The starting design was a 73-residue minibinder that laid two helices and their connecting loop against a largely helical face of a DUF6694 family lipoprotein from Alcanivorax.

Target sequence: MKGCVRLLFMMVALWLAGCAGPRIDGTSEESLLQTIDQVRASLPEDLHSQFNEALMLVAFSQIGQEYVAATSPEELAAAAEQVRSGLDSLSANQILRQARAIRAREQKMKSRESHRETP

Starting binder sequence: DKKKELVNAIKKLFKFFFKLFGGSFDLEYMKRLMRRFVRRVFKAFGLSEEEIEEAEEELEEFIDELEEEANNQ

Predicted starting complex, target first:
């Protein structure tokens, strides 16, 4: 029965290795695309759809309200660098967590707007 | 010409996003996010609703072209 604790530690270590595994390398477009595939593959297959949605949400957030408020066509054309920089060094779980935070902020803003407009 | 520069800049950005997501991603979800993004950007630049709608149609056609190119490779 004492082997169950060691087995549990090995299973946790495998999960931590997955969480501490591949990270996005945003230093170039080619490295970004390649490491996104690696990071996605580190997740169970049933989470790949959730990861894809989370990745898109996080990527769009890098060029969100603050960037748009300061925009010119030149700054907008450079948005890909902002996305690469913002995704750099993120793991799969960090992307999923950031997407949850973004969704929560958007829901909170929608709830606040509804309260302000309710007579 | 500011509108044309904005559309071209957004096309480069969509091409970049399509490389990130297009092979493993729900195209309709990508179009929906891109539509929200385009409206926020063009409104910030002061474009009219008519100009925004024209740009959205052009950009959606561009996304469809990117998908067809990816399928032909």
């Amino acid at each position: 029965m004492k082997g169950c604790v060691r087995l549990l530690f090995m299973m946790v270590a495998l999960w931590l290795a997955g969480c501490a595994g591949p990270r996005i390398d945003g230093t170039s477009e080619e490295s970004l695309l390649q490491t996104i595939d690696q990071v996605r593959a580190s997740l169970p297959e049933d989470l790949h759809s959730q990861f894809n949605e989370a990745l898109m949400l996080v990527a769009f957030s890098q060029i969100g309200q603050e960037y748009v408020a300061a925009t010119s066509p030149e700054e907008l054309a450079a948005a890909a660098e902002q996305v690469r920089s913002g995704l750099d060094s993120l793991s799969a779980n960090q992307i999923l967590r950031q997407a949850r935070a973004i969704r929560a902020r958007e829901q909170k803003m929608k709830s606040r707007e509804s309260h302000r407009e309710t007579p | 010409d500011k509108k044309k520069e904005l559309v071209n800049a957004i096309k480069k950005l969509f091409k970049f996003f399509f490389k990130l997501f297009g092979g493993s991603f729900d195209l309709e979800y990508m179009k929906r996010l891109m539509r929200r993004f385009v409206r926020r950007v063009f409104k910030a630049f002061g474009l009219s609703e008519e100009e925004i709608e024209e740009a959205e149609e052009e950009l959606e056609e561009f996304i469809d072209e990117l998908e067809e190119e990816a399928n032909n490779q």

On the binder's first helix, Leu13, Phe16, Phe17, Leu20 and Phe21 met a nonpolar target surface that included Leu32, Met56, Phe60, Ile63 and Val83. Its second helix covered the target's Met56, Phe60 and Ile63 and reached the Thr71–Pro73 turn. Salt bridges joined binder Lys19 to target Glu29 and binder Arg36 to target Glu106. All structures and changes in binding described here were computed, not measured.

## Mutant 1: positions 16 and 19

When introduced into this binder, Phe16Leu and Lys19Arg were predicted to impair binding. On the first helix, Phe16 had rested against the target's Leu32, Ala80, Val83 and Arg84, while Lys19 paired with target Glu29. The mutant could not be placed reliably. Arginine keeps the positive charge, so the lost ring is a plausible cause, though the mutations were not separated.

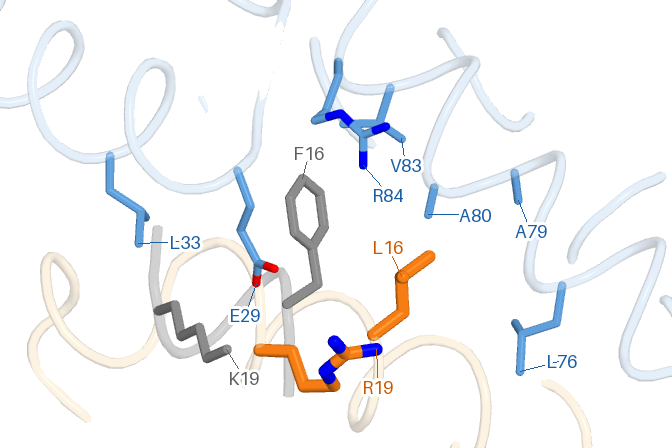
Phe16Leu and Lys19Arg near target Glu29, Leu33, Ala80 and Val83, with old side chains gray, new ones orange and target residues blue. Here and below, any dashes link polar atoms that lie close in one sampled model; a bond that most other predictions lack is treated as absent in the text.

## Mutant 2: positions 21 and 37

Modeling suggested that, upon Phe21Trp and Phe37Ser, the binder lost affinity. Phe21, at the end of the first helix, had touched target Leu55 and Met56, and Phe37, on the second, had covered target Phe60 and Ile63. No dependable binding mode emerged. Tryptophan may have crowded the first site, or small, polar serine may have left the second uncovered.

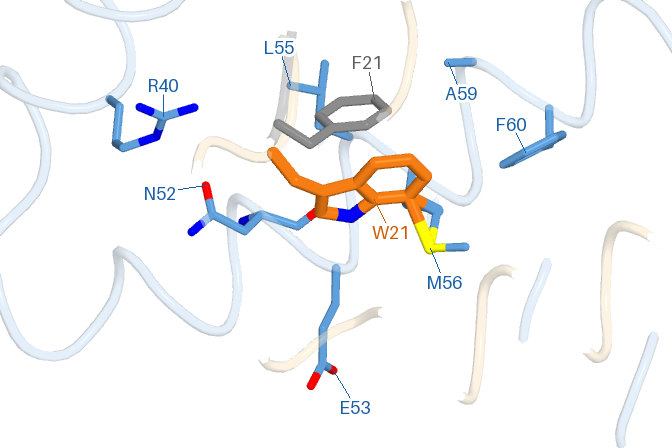
Phe21Trp with target Asn52, Leu55 and Met56.

## Mutant 3: positions 16 and 37

Phe16Met with Phe37Arg gave a looser predicted binder than the current lead, still the starting design. Its position on the target was uncertain. Both mutations removed rings from nonpolar contacts, and arginine would bring a charge to target Phe60 and Ile63, where burying it would probably be costly.

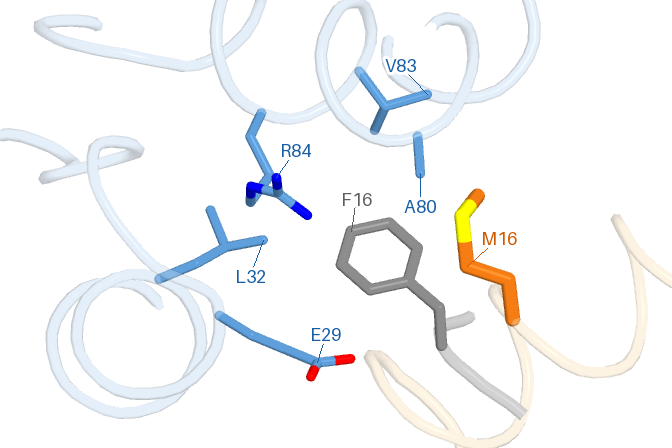
Phe16Met with target Leu32, Ala80, Val83 and Arg84.

## Mutant 4: positions 17 and 37

Introducing Phe17Ala and Phe37Trp was predicted to weaken binding. Phe17 had sat centrally, against target Ala59, Phe60, Ile63 and Val83, and alanine would fill little of that space. Tryptophan might also have been too bulky at 37, but no trustworthy complex was available to settle the matter.

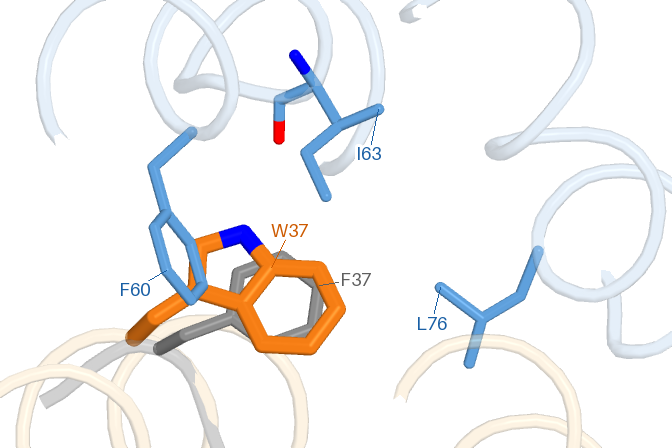
Phe37Trp laid onto the earlier design's pose, with target Phe60, Ile63 and Leu76.

## Mutant 5: position 45

With Phe45Asn, the binder gained affinity in the model. Phe45, on the second helix, had leaned on the target's Thr71, Ser72 and Pro73. Asparagine instead hydrogen-bonded to the backbone of Thr71, and binder Ala44 also came against that residue. Turns often expose backbone polar groups, which likely suited an amide better than a ring. This mutant became the current lead.

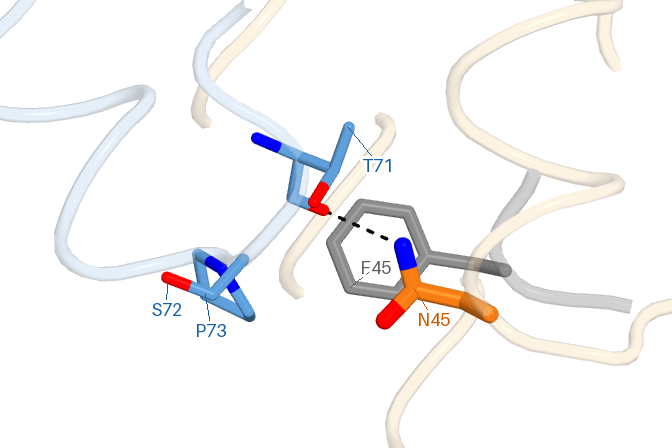
Phe45Asn with target Thr71, Ser72 and Pro73.

## Mutant 6: positions 13 and 14

Leu13Phe with Phe14Met made a looser computed binder than the current lead. On the first helix, Leu13 had fitted against target Ile63 and Ala79, whereas Phe14 only grazed target Phe60. The mutant's placement was unreliable, so crowding by the larger side chain at 13 remained only a possibility.

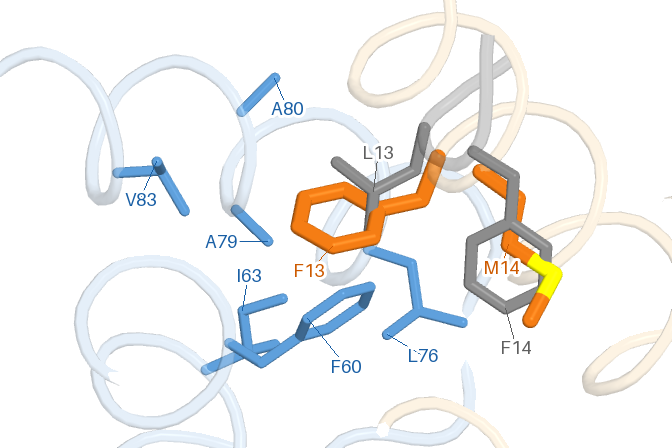
Leu13Phe and Phe14Met with target Phe60, Ile63 and Ala79.

## Mutant 7: positions 21 and 30

When introduced together, Phe21Leu and Met30Phe improved predicted binding. Leu21 kept the contacts with target Leu55 and Met56, and Phe30, on the second helix, still lay against Met56. Binder Tyr29 newly reached target Leu57. The partners were largely unchanged, suggesting a better fit around Met56, although neither mutation could be credited alone. Both were carried forward.

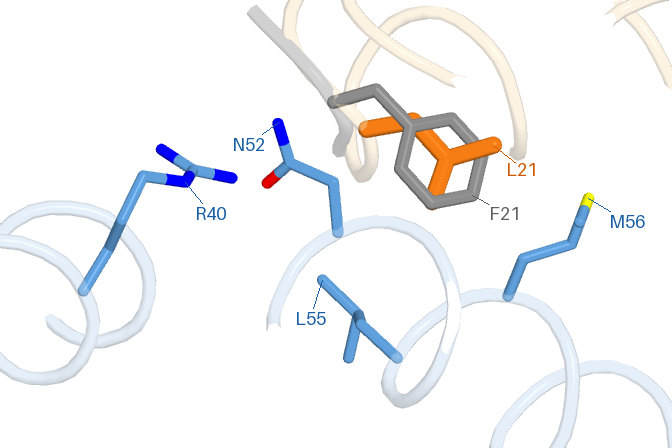
Phe21Leu with target Arg40, Asn52, Leu55 and Met56.

## Mutant 8: positions 6 and 17

Modeling suggested that, upon Leu6Ala and Phe17Tyr, the binder lost much of its affinity. Leu6, early in the first helix, had contacted target Pro73, and Phe17 had contacted target Ala59, Phe60 and Ile63. No convincing arrangement was found. Alanine would shorten the reach to Pro73, while tyrosine would push a hydroxyl into nonpolar surroundings, and either could have contributed.

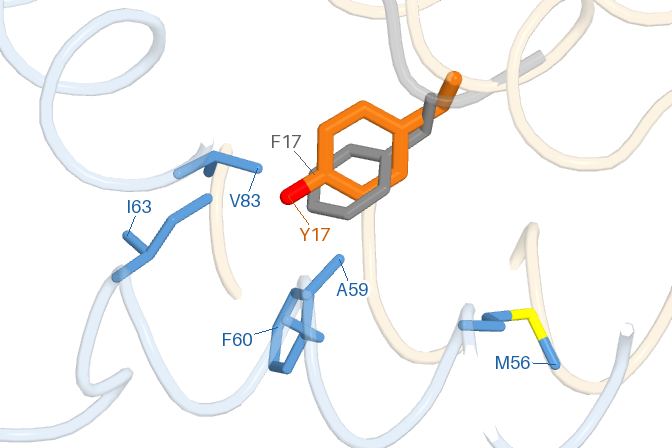
Phe17Tyr with target Ala59, Phe60, Ile63 and Val83.

## Mutant 9: positions 17 and 26

Phe17Ile with Asp26Asn produced a far tighter predicted binder than the current lead. Ile17 retained only target Phe60 as a partner, but binder Leu13 gained target Ala80 and binder Phe14 settled against Phe60, which binder Met34 and Phe37 left. In the loop, Asp26 had lain near the like-charged target Glu53, which neutral Asn26 merely brushed. Relieved repulsion, reseating of the first helix, or both could explain the gain. This mutant took over as the current lead.

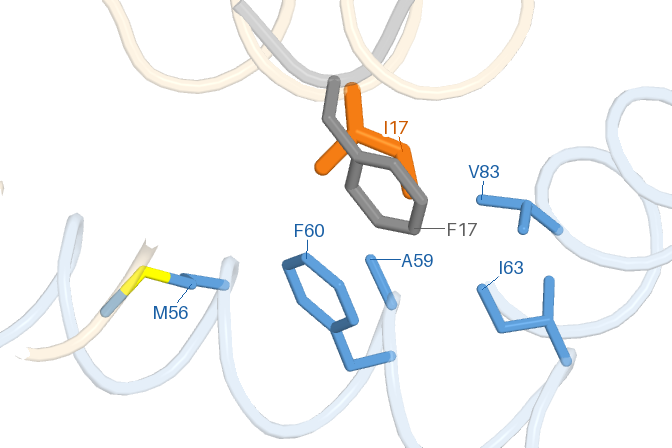
Phe17Ile with target Ala59, Phe60, Ile63 and Val83.

## Mutant 10: positions 9 and 37

Adding Ala9Val and Phe37Leu was predicted to impair binding. On the first helix, Val9 kept target Leu76 but traded Pro73 for Ala77. Leu37 held target Ile63 yet lost the ring's contact with Leu76. Binder Leu6 and Leu13 also lost contacts, so valine may have nudged the helix aside while leucine covered less surface.

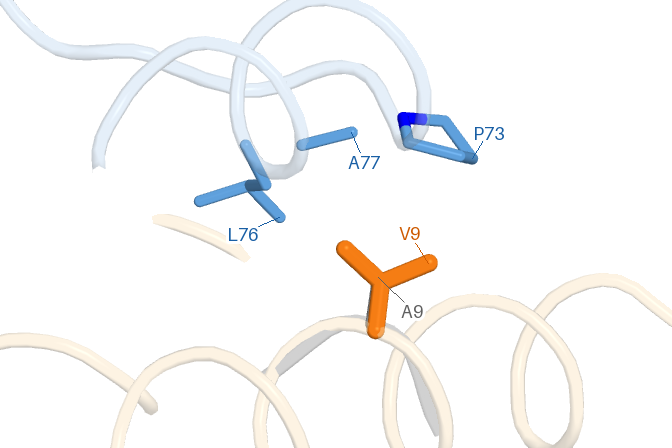
Ala9Val with target Pro73, Leu76 and Ala77.

## Mutant 11: positions 20 and 41

Upon Leu20Trp and Val41Thr, modeled affinity fell sharply. Leu20 had met target Leu32 and Ile36, and tryptophan added Leu33, Ala59, Val83 and Leu87. However, binder Leu13, Phe16 and Ile17 lost target Ala79, Val83 and Phe60, respectively, as though the large ring had propped up the first helix. Position 41, on the second helix, had only marginal contact before and after, though its contribution was not isolated.

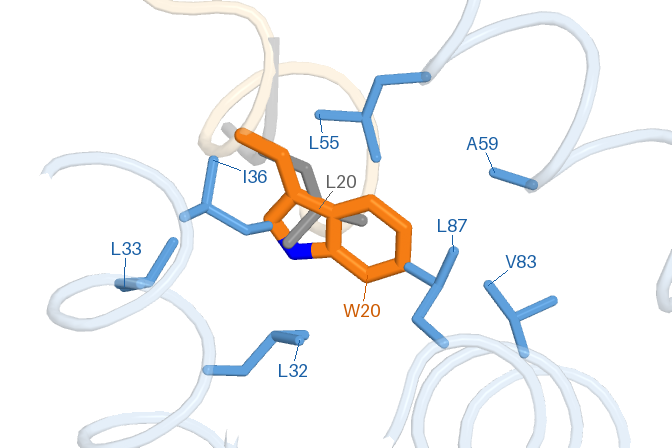
Leu20Trp with target Leu32, Ile36, Val83 and Leu87.

## Mutant 12: positions 16 and 25

Phe16Leu with Phe25Leu was computed to bind far more loosely than the current lead. Leu16 kept target Glu29 and Ala80 but no longer reached Leu32, Val83 or Arg84. In the loop, Phe25 had skimmed target Asn52 and Met56, and leucine made no lasting contact. The losses at 16 suggested that this broad patch needed the ring.

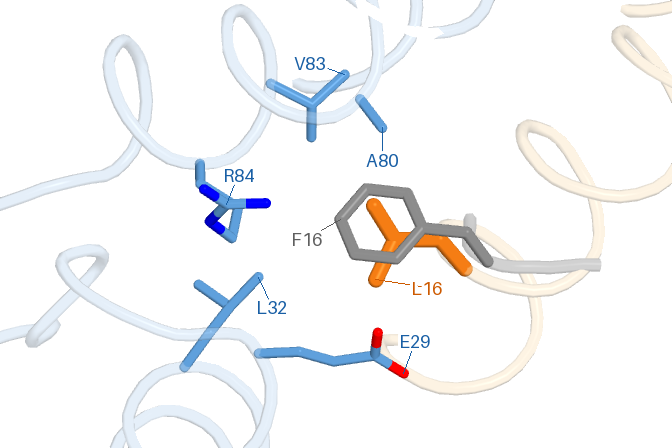
Phe16Leu with target Glu29, Leu32, Ala80, Val83 and Arg84.

## Mutant 13: position 21

On its own, Leu21Met was predicted to impair binding. Like leucine, methionine lay against target Leu55 and Met56 and kept backbone hydrogen bonds to target Arg40 and Asn52. Elsewhere, binder Tyr29 gained a hydrogen bond to target Glu106, and binder Leu33 lost target Leu57. These contacts did not clearly explain the result, though a more flexible side chain may cost more to immobilize.

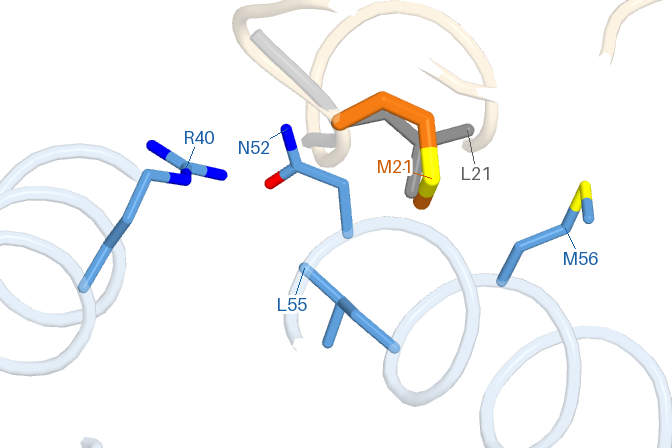
Leu21Met with target Arg40, Asn52, Leu55 and Met56.

## Mutant 14: positions 17 and 36

Modeling suggested that Ile17Glu and Arg36Glu cost the binder a great deal of affinity. Glu17 still touched target Phe60, but placed a carboxylate in the nonpolar center of the interface. On the second helix, Glu36 gave up the salt bridge to target Glu106 and found no stable partner. Both changes were plausibly harmful.

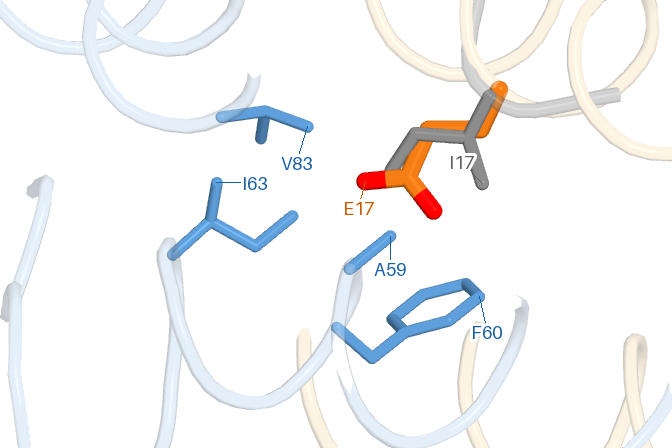
Ile17Glu with target Ala59, Phe60, Ile63 and Val83.

## Mutant 15: positions 10 and 37

Ile10Val with Phe37Met yielded a much looser predicted binder than the current lead. Ile10, on the first helix, had pressed on target Leu76, which the shorter valine hardly reached. Met37 touched target Phe60 and Ile63 but also let go of Leu76. Uncovering that leucine from both helices may account for the drop.

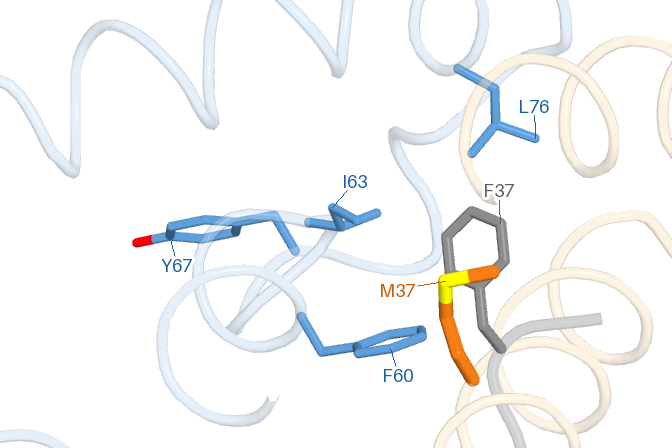
Phe37Met with target Phe60, Ile63, Tyr67 and Leu76.

## Mutant 16: positions 16 and 25

When introduced together, Phe16Asn and Phe25Ile severely impaired predicted binding. Of the ring's partners, Asn16 retained only target Ala80, and binder Ile10 and Ile17 lost target Leu76 and Phe60. Ile25 made firmer contact with target Met56 than phenylalanine had. A small polar residue at 16 probably left too much nonpolar surface uncovered.

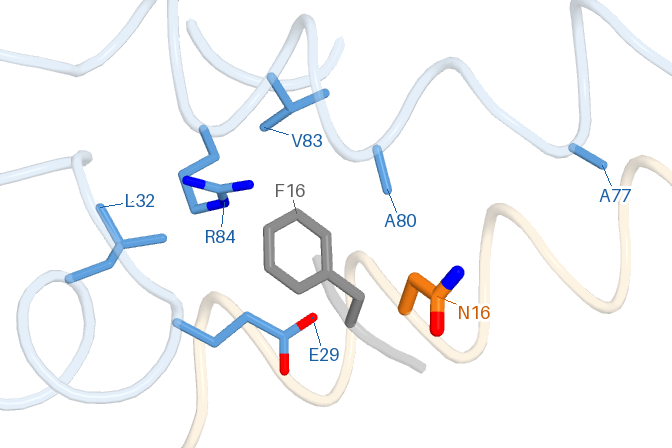
Phe16Asn with target Glu29, Leu32, Ala80, Val83 and Arg84.

## Mutant 17: positions 10 and 24

Upon Ile10Leu and Ser24Asp, the binder gained modeled affinity. Leu10 stayed against target Leu76, and Asp24, in the loop, preserved the backbone hydrogen bond to target Asn52. The unchanged contacts left the gain unexplained, though leucine generally favors helices more than isoleucine does. Both mutations were kept.

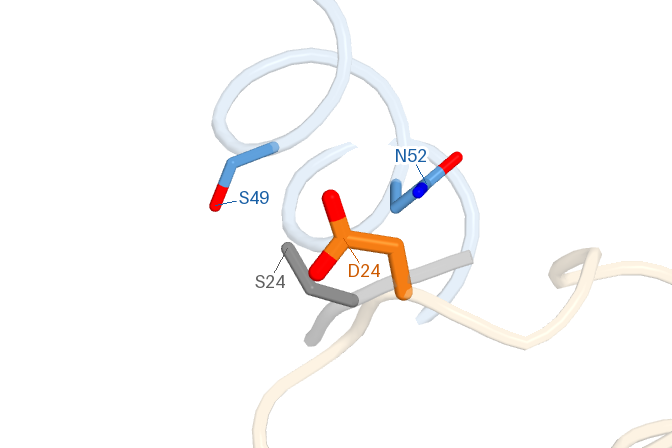
Ser24Asp with target Ser49 and Asn52.

## What the target favored

Mutant 17 was the best design overall, with a confidently modeled interface and far stronger predicted binding than the start. It carried Ile10Leu, Phe17Ile, Phe21Leu, Ser24Asp, Asp26Asn, Met30Phe and Phe45Asn.

Final binder sequence: DKKKELVNALKKLFKFIFKLLGGDFNLEYFKRLMRRFVRRVFKANGLSEEEIEEAEEELEEFIDELEEEANNQ

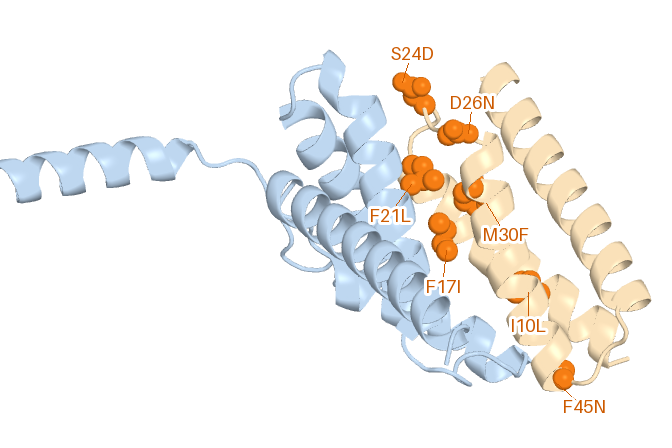
The final complex, with the target pale blue, the binder pale orange and side chains that differ from the start as orange spheres.

The predictions favored a nonpolar core of well-matched size. On the binder's first helix, that meant leucine at 10 against target Leu76, leucine at 13 against Ala79 and Ala80, phenylalanine at 16 across Leu32 and Val83, isoleucine at 17 against Phe60, leucine at 20 against Leu32 and Ile36, and leucine at 21 against Leu55 and Met56. On the second, they favored phenylalanine at 30 over target Met56 and Phe60, and at 37 over Ile63 and Leu76.

Around this core, the preferred binder residues were polar: Asn45 for the backbone of target Thr71, neutral Asn26 near target Glu53, and positive Lys19 and Arg36 opposite target Glu29 and Glu106. Only Asn45 and the preference for leucine over methionine at 21 rested on single mutations, so the other assignments were less certain. The predictions argued against replacing the binder's rings at 16 or 37, enlarging 9, 13 or 20, shortening 10, putting alanine, tyrosine or a charge at 17, and reversing the charge at 36.